# Mutating a minibinder against an HTH crp-type domain-containing protein

The target is an HTH crp-type domain-containing protein.

Target sequence: MLDALSFKIHWFSLLLQVMGTQSVEGRLGILLLGLGTAYGAETEDGLLIRYTFTQSDLAKMIGVSRQWVNNALGQFQKKGALSIVKGRFLIRNKKILKESLGPVD

Starting binder sequence: SMLLAFEAPVDNAEEVLEYVNLSDPKTKKKAMKVAKQMQAELKKLEKEAGDDMSEEEKKAAKKMRKKLDAIVARIKAN

Backbone model:
């Protein structure tokens, strides 16, 4: 039943709205860290998020356009924070994702 | 099981709380609202499962309850 994934996405969307983060990069960084915690499997290359999420899915979760998500993902890939392997996100460097959050406040 | 599916959202809430500015009154208010909604959702899921809860489901529900109660307490403390 696809409703279990929709159910999880619904709640995660509400949580992201609480964060109040203004930058797309920051929202995406937090989202990826959260998905890694919830769905990640450790590999020798990094933390592999075991579910496939489209850019449209991510855009809905953080409340921005797909184009903004595409740009932010590109920046994370350039920085070496993340790769896309067979349609799944591989977090290569959590520190780079955490740096996107800026000051804690 | 929808009850077991709720574990991921609860784990996500713990993670998200570490990045939330609870000193900001608007943010604190939103955080409390969502945490309370999650507590209510867990009660709804437990009621819907009823007497047919597996031991796995009972253990998960207890764990989720504990996490959500701690989240609410942390929000209140700020």
């Amino acid at each position: 039943m696809l409703d279990a994934l929709s159910f999880k996405i619904h709640w995660f969307s509400l949580l992201l709205q609480v964060m109040g983060t203004q930058s797309v990069e920051g929202r995406l960084g937090i989202l990826l860290l959260g998905l890694g915690t919830a769905y990640g499997a450790e590999t020798e290359d990094g933390l592999l998020i075991r579910y496939t999420f489209t850019q449209s899915d991510l855009a809905k979760m953080i409340g921005v356009s797909r184009q903004w998500v595409n740009n932010a993902l590109g920046q994370f890939q350039k920085k070496g924070a993340l790769s896309i392997v067979k349609g799944r996100f591989l977090i290569r460097n959590k520190k780079i994702l955490k740096e996107s959050l800026g000051p804690v406040d | 099981s929808m009850l077991l599916a709720f574990e991921a959202p609860v784990d996500n809430a713990e993670e998200v709380l570490e990045y939330v500015n609870l000193s900001d009154p608007k943010t604190k208010k939103k955080a409390m609202k969502v945490a309370k909604q999650m507590q209510a959702e867990l009660k709804k899921l437990e009621k819907e499962a009823g007497d047919d809860m597996s031991e796995e489901e009972k253990k998960a529900a207890k764990k989720m309850r504990k996490k959500l109660d701690a989240i609410v307490a942390r929000i209140k403390a700020n």

All structures and outcomes described here are computed predictions, and none has been checked by measurement.

## p.Asn21Asp/p.Val34Ala/p.Leu45Tyr

In the binder's second helix, Val34 rests against target Leu14 and Val18, while Leu45 grazes target Phe7. Binder loop residue Asn21 has no steady partner. Where these mutations are made, predicted affinity falls sharply.

The mutant cannot be placed reliably on the target. Alanine may leave a hydrophobic gap, though the other mutations could share the blame. The starting design remains the running best.

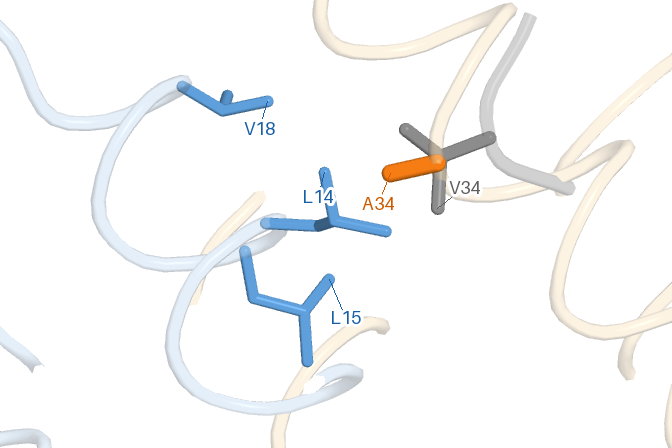
Binder p.Val34Ala near target Leu14, Leu15 and Val18, with the old side chain gray, the new one orange and target residues blue. Each close-up shows one of several predicted models, with close polar atoms joined by dashes; a bond that most other predictions lack is treated as absent in the text.

## p.Val16Leu/p.Lys30Gln

Binder Val16, in the first helix, contacts target Leu15 and Met19; Lys30, in the second, brushes target Gln17 and Val18. This mutant is predicted to bind worse than the running best.

No dependable binding arrangement emerges, and both mutations are dropped. The longer leucine might crowd a space that suits valine, but its effect is not isolated.

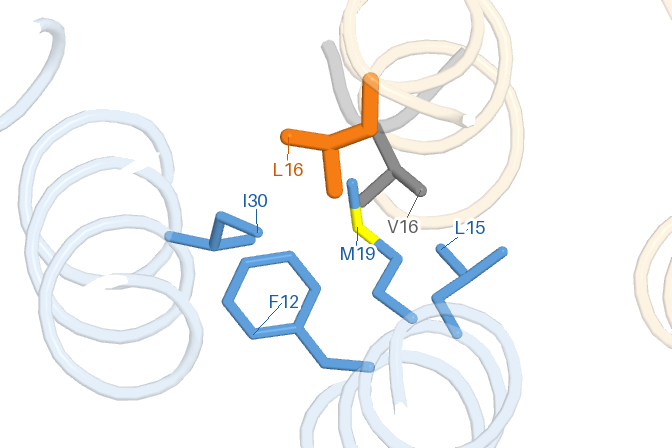
Binder p.Val16Leu among target Phe12, Leu15, Met19 and Ile30.

## p.Val20Ala

Val20 sits in the loop after the binder's first helix and leans on target Val18. Carrying p.Val20Ala, the binder is expected to attach more firmly.

Ala20 only skims target Met19, but contacts shift elsewhere. Binder Ala8 and Asp11 reach target Thr37, and binder Asn12 gains target Leu15 as binder Val16 loses it. The smaller side chain probably lets the first helix settle more favorably. This mutant becomes the running best.

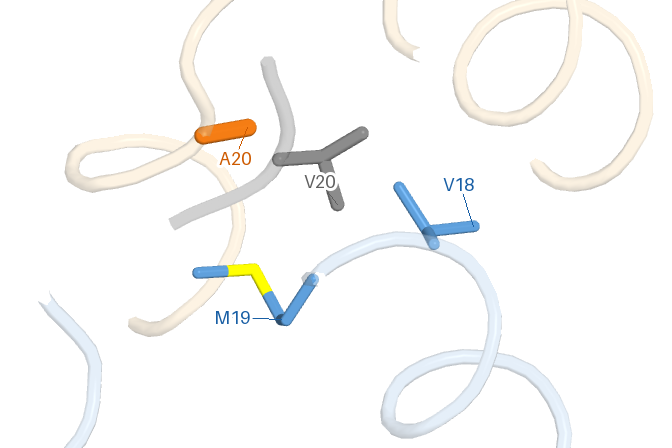
Binder p.Val20Ala beside target Val18 and Met19.

## p.Glu15Ile

Glu15, in the binder's first helix, forms salt bridges with target Lys94 and Lys98. The p.Glu15Ile mutation is expected to leave affinity roughly intact.

Isoleucine instead meets target Ile30 and Leu33, while several other contacts rearrange. Hydrophobic packing seems to repay the lost charge pairing, so different chemistries can serve one position about equally. The running best keeps Glu15.

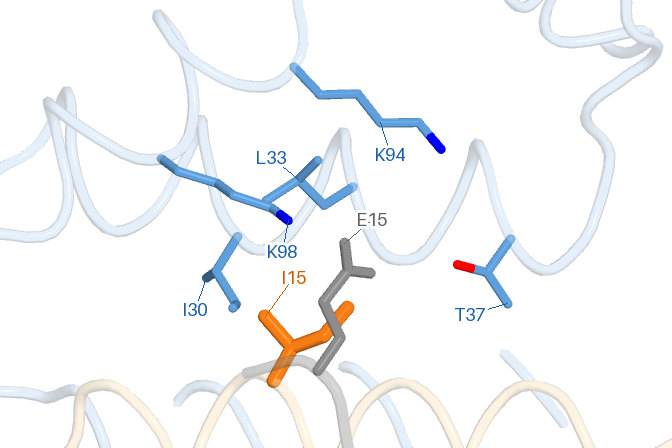
Binder p.Glu15Ile with target Ile30, Leu33, Thr37, Lys94 and Lys98.

## p.Leu17Val/p.Glu41Gln

Binder Leu17, in the first helix, touches target Leu15 and Val18; Glu41, in the second, lies against target Phe7 and Trp11. When both mutations are introduced, the modelled complex is weaker.

Gln41 retains its aromatic partners, whereas Val17 has no lasting contact, and binder Asp11, Asn12 and Glu15 also lose contacts. This points toward the shortened side chain at 17, without proving it responsible. The pair is discarded.

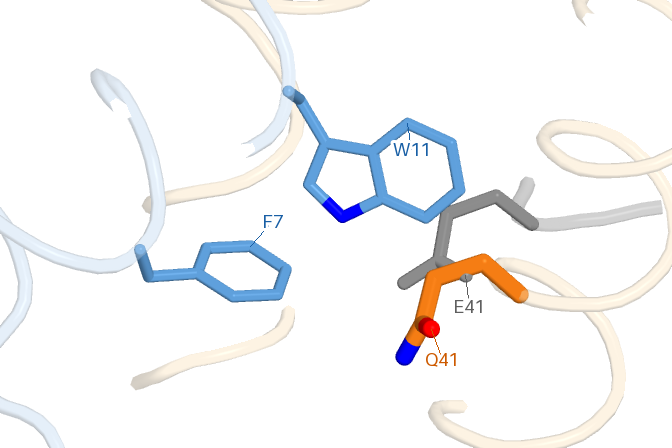
Binder p.Glu41Gln against target Phe7 and Trp11.

## p.Ala20Ile/p.Lys26Glu

Binder loop residue Ala20 lightly touches target Met19, while Lys26 in the second helix has no steady target contact. Together, these mutations are expected to weaken the complex.

Ile20 engages target Val18 and Met19, and Glu26 stays unengaged, but binder Asp11, Glu15 and Leu17 lose contacts. Bulk in the loop may buy local packing at the first helix's expense. The running best stands.

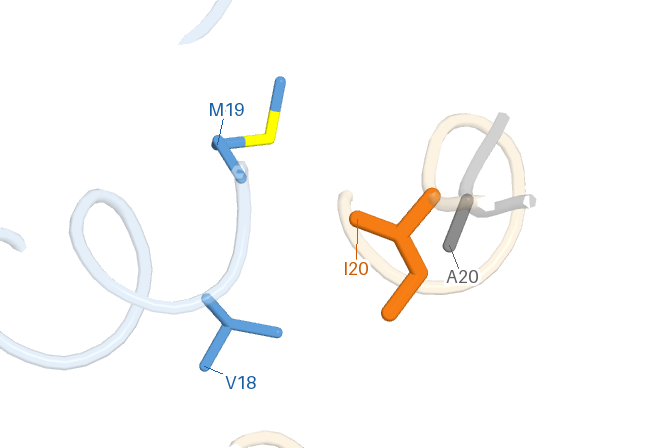
Binder p.Ala20Ile beside target Val18 and Met19.

## p.Ala5Phe/p.Asp11Tyr/p.Ala31Phe

In the binder's first helix, Ala5 meets target Phe7 and Asp11 meets target Thr37; second-helix Ala31 just reaches target Val18. Where all three become aromatic, computed affinity drops steeply.

The mutant's position on the target is uncertain. Large rings may not fit where small side chains sat, although no single ring can be blamed. None is retained.

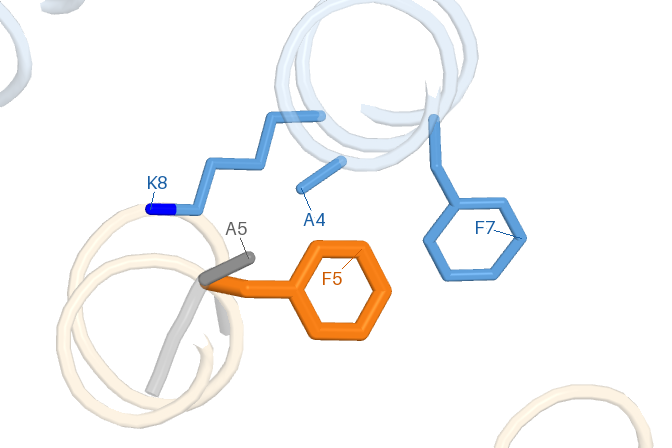
Binder p.Ala5Phe near target Ala4, Phe7 and Lys8.

## p.Leu17Ala/p.Ala31Gln

Binder Leu17 contacts target Leu15 and Val18, and binder Ala31 brushes that same valine from the second helix. This mutant is predicted to bind far worse.

There is no trustworthy structure to explain why. Removing leucine's hydrophobic bulk and adding a larger polar group could each disturb this nonpolar patch. The running best is unchanged.

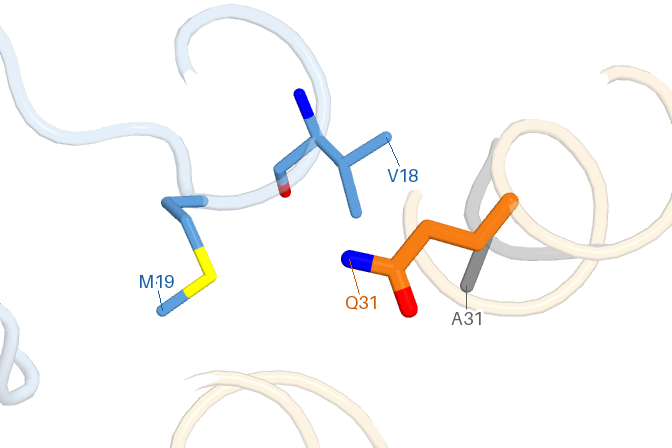
Binder p.Ala31Gln, overlaid on the earlier design's pose, with target Val18 and Met19.

## p.Glu15Lys

This mutation reverses the charge of binder Glu15, the salt-bridge partner of target Lys94 and Lys98. Carrying p.Glu15Lys, the binder is expected to hold on less firmly.

Its new contacts are unresolved. Lysine plausibly repels the target lysines while offering less of the compensating packing seen with isoleucine. Glu15 stays.

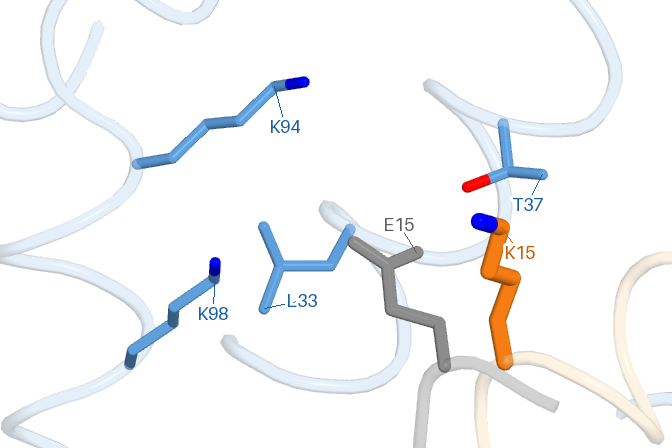
Binder p.Glu15Lys with target Leu33, Thr37, Lys94 and Lys98.

## p.Leu17Ile

Here binder Leu17, which lies against target Leu15 and Val18, is exchanged for its isomer. The mutation is expected to lower affinity greatly.

No reliable complex emerges, and leucine is kept. Isoleucine, like valine, branches next to the backbone and is less comfortable in a helix. Shape therefore seems to matter here, beyond hydrophobicity alone.

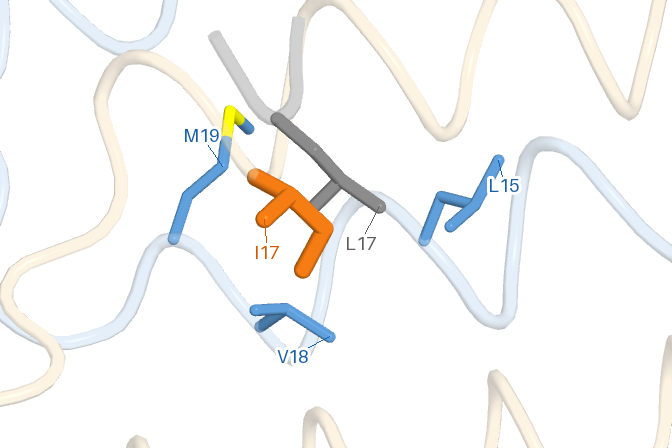
Binder p.Leu17Ile near target Leu15, Val18 and Met19.

## p.Met2Tyr/p.Asn12His/p.Tyr19Glu

Along the binder's first helix, Met2 touches target Phe7, Asn12 touches target Phe12, Leu15 and Gly34, and Tyr19 touches target Lys98 and Leu101. When these mutations are introduced, the predicted complex is much weaker.

The binding geometry is unsettled, and the mutant is set aside. Replacing a ring with a charge beside target Leu101 is one possible cost; fitting new rings at binder positions 2 and 12 is another.

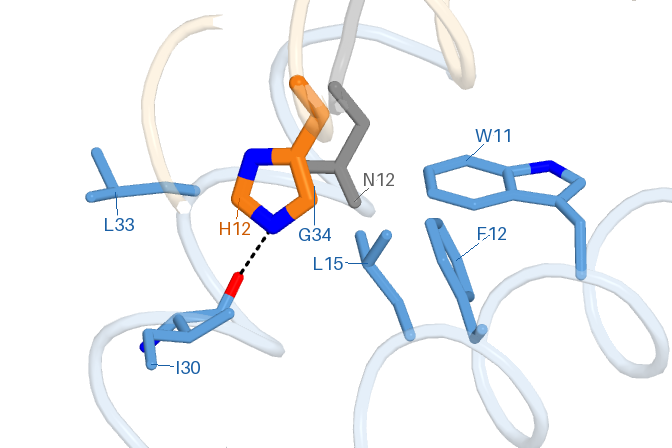
Binder p.Asn12His among target Trp11, Phe12, Leu15, Ile30, Leu33 and Gly34.

## p.Glu41Val

Despite its charge, binder Glu41 lies against the rings of target Phe7 and Trp11. Note that p.Glu41Val is expected to weaken the complex severely.

The mutant has no dependable placement. Glutamate and glutamine both reach these rings, which suggests that length matters and that short, branched valine is a poor substitute. Glu41 remains.

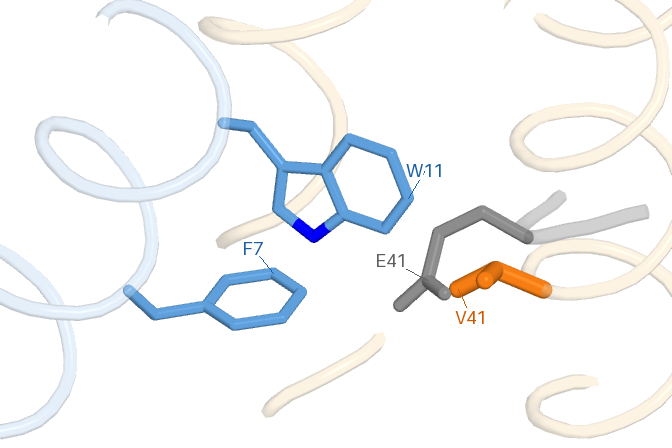
Binder p.Glu41Val with target Phe7 and Trp11.

## p.Glu15Asp/p.Ala20Leu

Binder Glu15 pairs with target Lys94 and Lys98, while binder Ala20 grazes target Met19. Where the acid is shortened and the loop residue enlarged, predicted affinity plunges.

The new contacts cannot be read with confidence. Aspartate may fall short of the lysines, and leucine may crowd the loop, in keeping with the valine and isoleucine results there. Neither is carried forward.

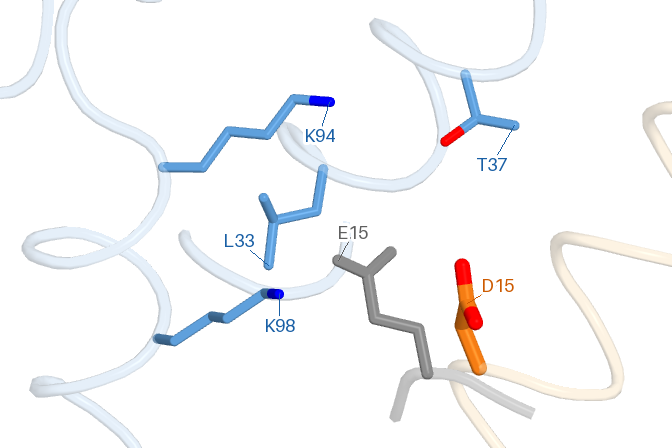
Binder p.Glu15Asp with target Leu33, Thr37, Lys94 and Lys98.

## p.Ala5Leu/p.Phe6Asp/p.Pro9Asn

Early in the binder's first helix, Ala5 meets target Phe7, Phe6 meets target Phe7 and Trp11, and Pro9 meets target Lys8 and Trp11. This mutant is predicted to bind much worse.

It finds no convincing seat and is discarded. Aspartate and asparagine are costly to strip of water, so they probably cover this aromatic surface poorly, though the mutations are not separated.

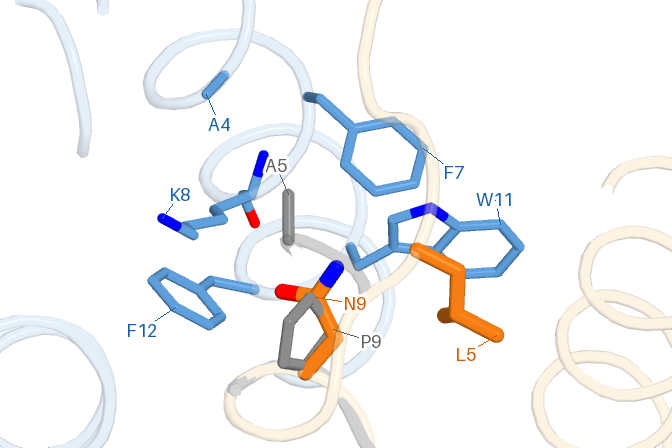
Binder p.Ala5Leu/p.Pro9Asn, overlaid on the earlier design's pose, with target Ala4, Phe7, Lys8, Trp11 and Phe12.

## p.Asn12Leu/p.Asp24Asn/p.Ala40Lys

Binder Asn12 sits against target Phe12, Leu15 and Gly34. Neither Asp24 in the binder's loop nor Ala40 in its second helix has a steady partner. Carrying these mutations, the binder is expected to attach far more firmly.

Leu12 nestles among target Phe12, Leu15 and Leu31, Asn24 reaches target Asp105, and Lys40 makes no regular contact. Binder Met2 gains target Asp3 and Ala4, while binder Ala8 trades target Lys8, Thr37 and Ala38 for Phe12. Leucine plausibly suits the hydrophobic site better than an amide, and neutralizing Asp24 may ease repulsion from target Asp105. The credit belongs to the set, which becomes the running best.

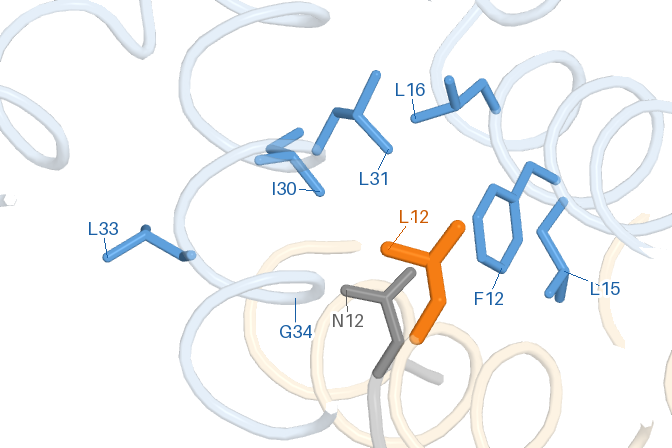
Binder p.Asn12Leu among target Phe12, Leu15, Leu16, Ile30, Leu31, Leu33 and Gly34.

## p.Leu12Asn/p.Ala20Gly

Binder Leu12 now contacts target Phe12, Leu15 and Leu31, and binder Ala20 skims target Val18 and Met19. These mutations are expected to lower affinity drastically.

No well-defined complex remains. That supports a role for leucine at 12, but glycine could also make the loop too flexible, so this is not a clean reversal. Leu12 and Ala20 stay.

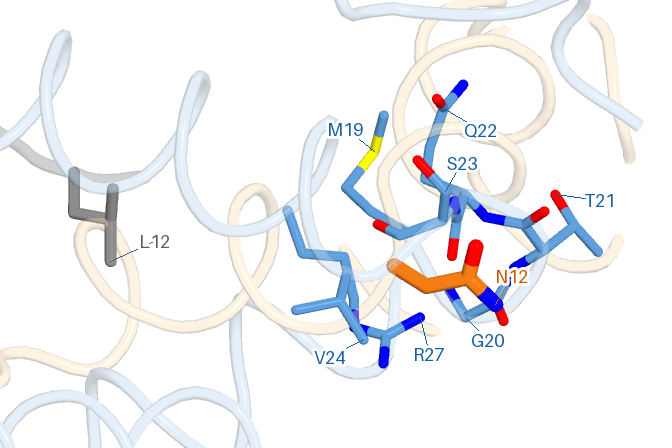
Binder p.Leu12Asn, overlaid on the earlier design's pose, with target Met19 through Val24 and Arg27.

## p.Glu15Ile/p.Glu41Gln

In the running best, binder Glu15 touches target Leu33 and Gly34 and hydrogen-bonds to target Thr37. Binder Glu41 still lies on target Phe7 and Trp11. When both mutations are introduced, the modelled complex is tighter.

Ile15 contacts target Ile30, Leu33 and Gly34, and Gln41 keeps the aromatic partners. Earlier, p.Glu15Ile alone was about neutral; now there are no salt bridges to surrender, which may tip the balance. Gln41 could also contribute by removing a charge beside the rings. Both join the running best.

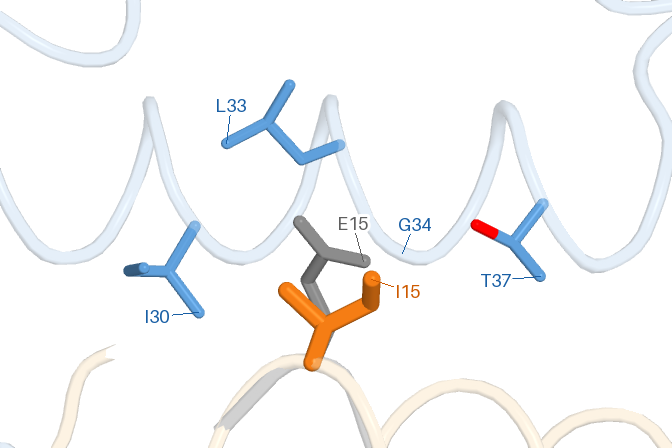
Binder p.Glu15Ile with target Ile30, Leu33, Gly34 and Thr37.

## p.Tyr19Met

Tyr19, at the end of the binder's first helix, rests on target Ile30, Lys98 and Leu101. This mutation is expected to weaken the complex greatly.

Methionine keeps target Lys98 and Leu101 but exchanges target Ile30 for target Met19. Binder Ile15 also loses target Ile30, and binder Asp11 loses target Ala38. The broad, rigid ring may brace this region in a way a flexible chain cannot. Tyrosine is retained.

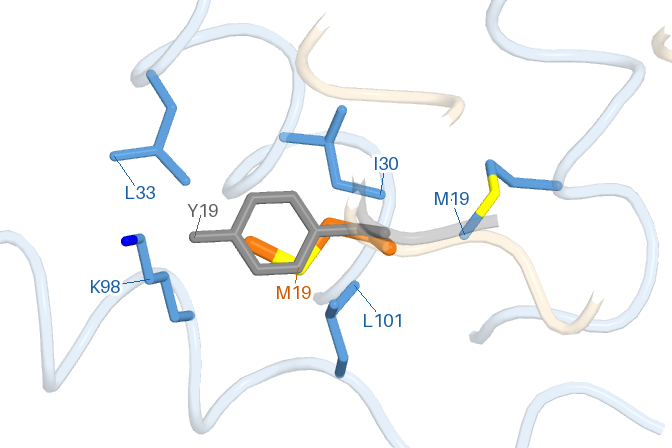
Binder p.Tyr19Met with target Met19, Ile30, Leu33, Lys98 and Leu101.

## p.Ala8Ile/p.Asp11Val/p.Ala20Phe

In the binder's first helix, Ala8 touches target Phe12 and Tyr39, and Asp11 touches target Thr37 and Ala38. Binder Ala20 brushes target Val18 and Met19. Where these mutations are made, predicted affinity falls a long way.

Ile8 gains target Ala38, Val11 loses it, and Phe20 presses on target Val18 and Met19. Meanwhile binder Ala5, Leu12 and Ile15 lose target Phe7, Leu31 and Ile30, respectively. The added bulk may lever the helix out of its seat. The mutant is not kept.

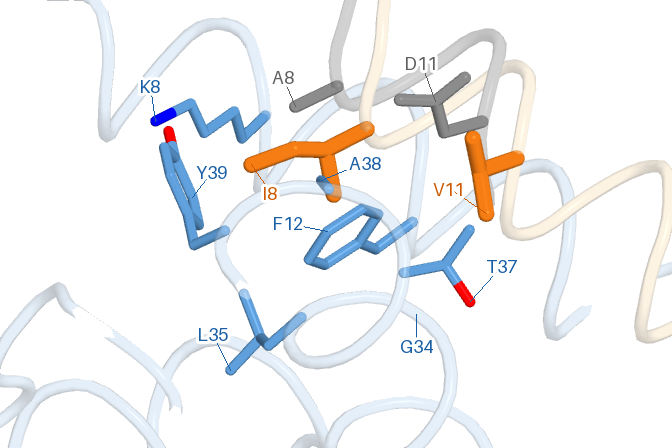
Binder p.Ala8Ile/p.Asp11Val with target Lys8, Phe12, Thr37, Ala38 and Tyr39.

## The overall best design

The best design carries p.Asn12Leu/p.Glu15Ile/p.Val20Ala/p.Asp24Asn/p.Ala40Lys/p.Glu41Gln. It is predicted to bind far better than the starting design, with a confidently modelled interface.

Final binder sequence: SMLLAFEAPVDLAEIVLEYANLSNPKTKKKAMKVAKQMQKQLKKLEKEAGDDMSEEEKKAAKKMRKKLDAIVARIKAN

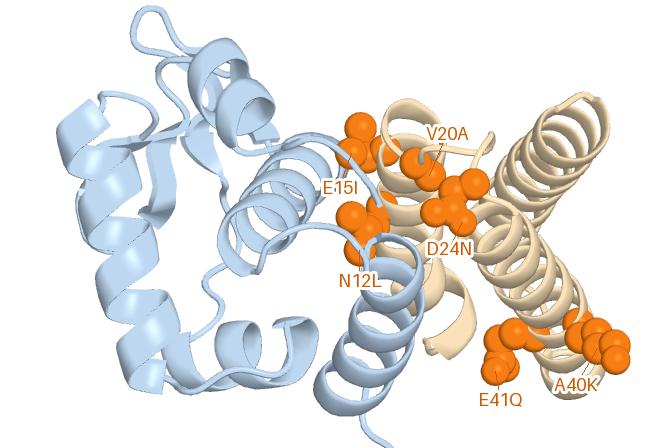
The whole final complex, with the target pale blue, the binder pale orange and side chains that differ from the start as orange spheres.

## What this target wants from a binder

The predictions favor a largely hydrophobic face on the binder's first helix. At its center, Leu12 meets target Phe12, Leu15, Ile30 and Leu31. Binder Ile15 covers target Ile30, Leu33 and Gly34, binder Val16 meets target Leu15, Val18 and Met19, and the ring of binder Tyr19 spans target Ile30, Lys98 and Leu101.

Around target Phe7 and Trp11, the favored design uses nonpolar binder residues Met2, Ala5, Phe6, Pro9 and Met38, along with the long side chains of Gln37 and Gln41. Binder Val34 covers target Leu15 and Val18. In the binder's loop, the predictions favor a small alanine at 20, and neutral Asn24 hydrogen-bonds to the backbone of target Asp105, although its separate worth is untested. Leucine is also worth keeping at binder position 17, even though it is not among the final interface contacts.

Single mutations in the binder argue against lysine at 15, isoleucine at 17, methionine at 19 and valine at 20 or 41. Combined mutations warn, less specifically, against bulk at 5, 8, 20 and 31 and polar replacements at 6 and 9. Above all, the predictions favor side chains that let the whole first helix sit well over those that merely add local contact.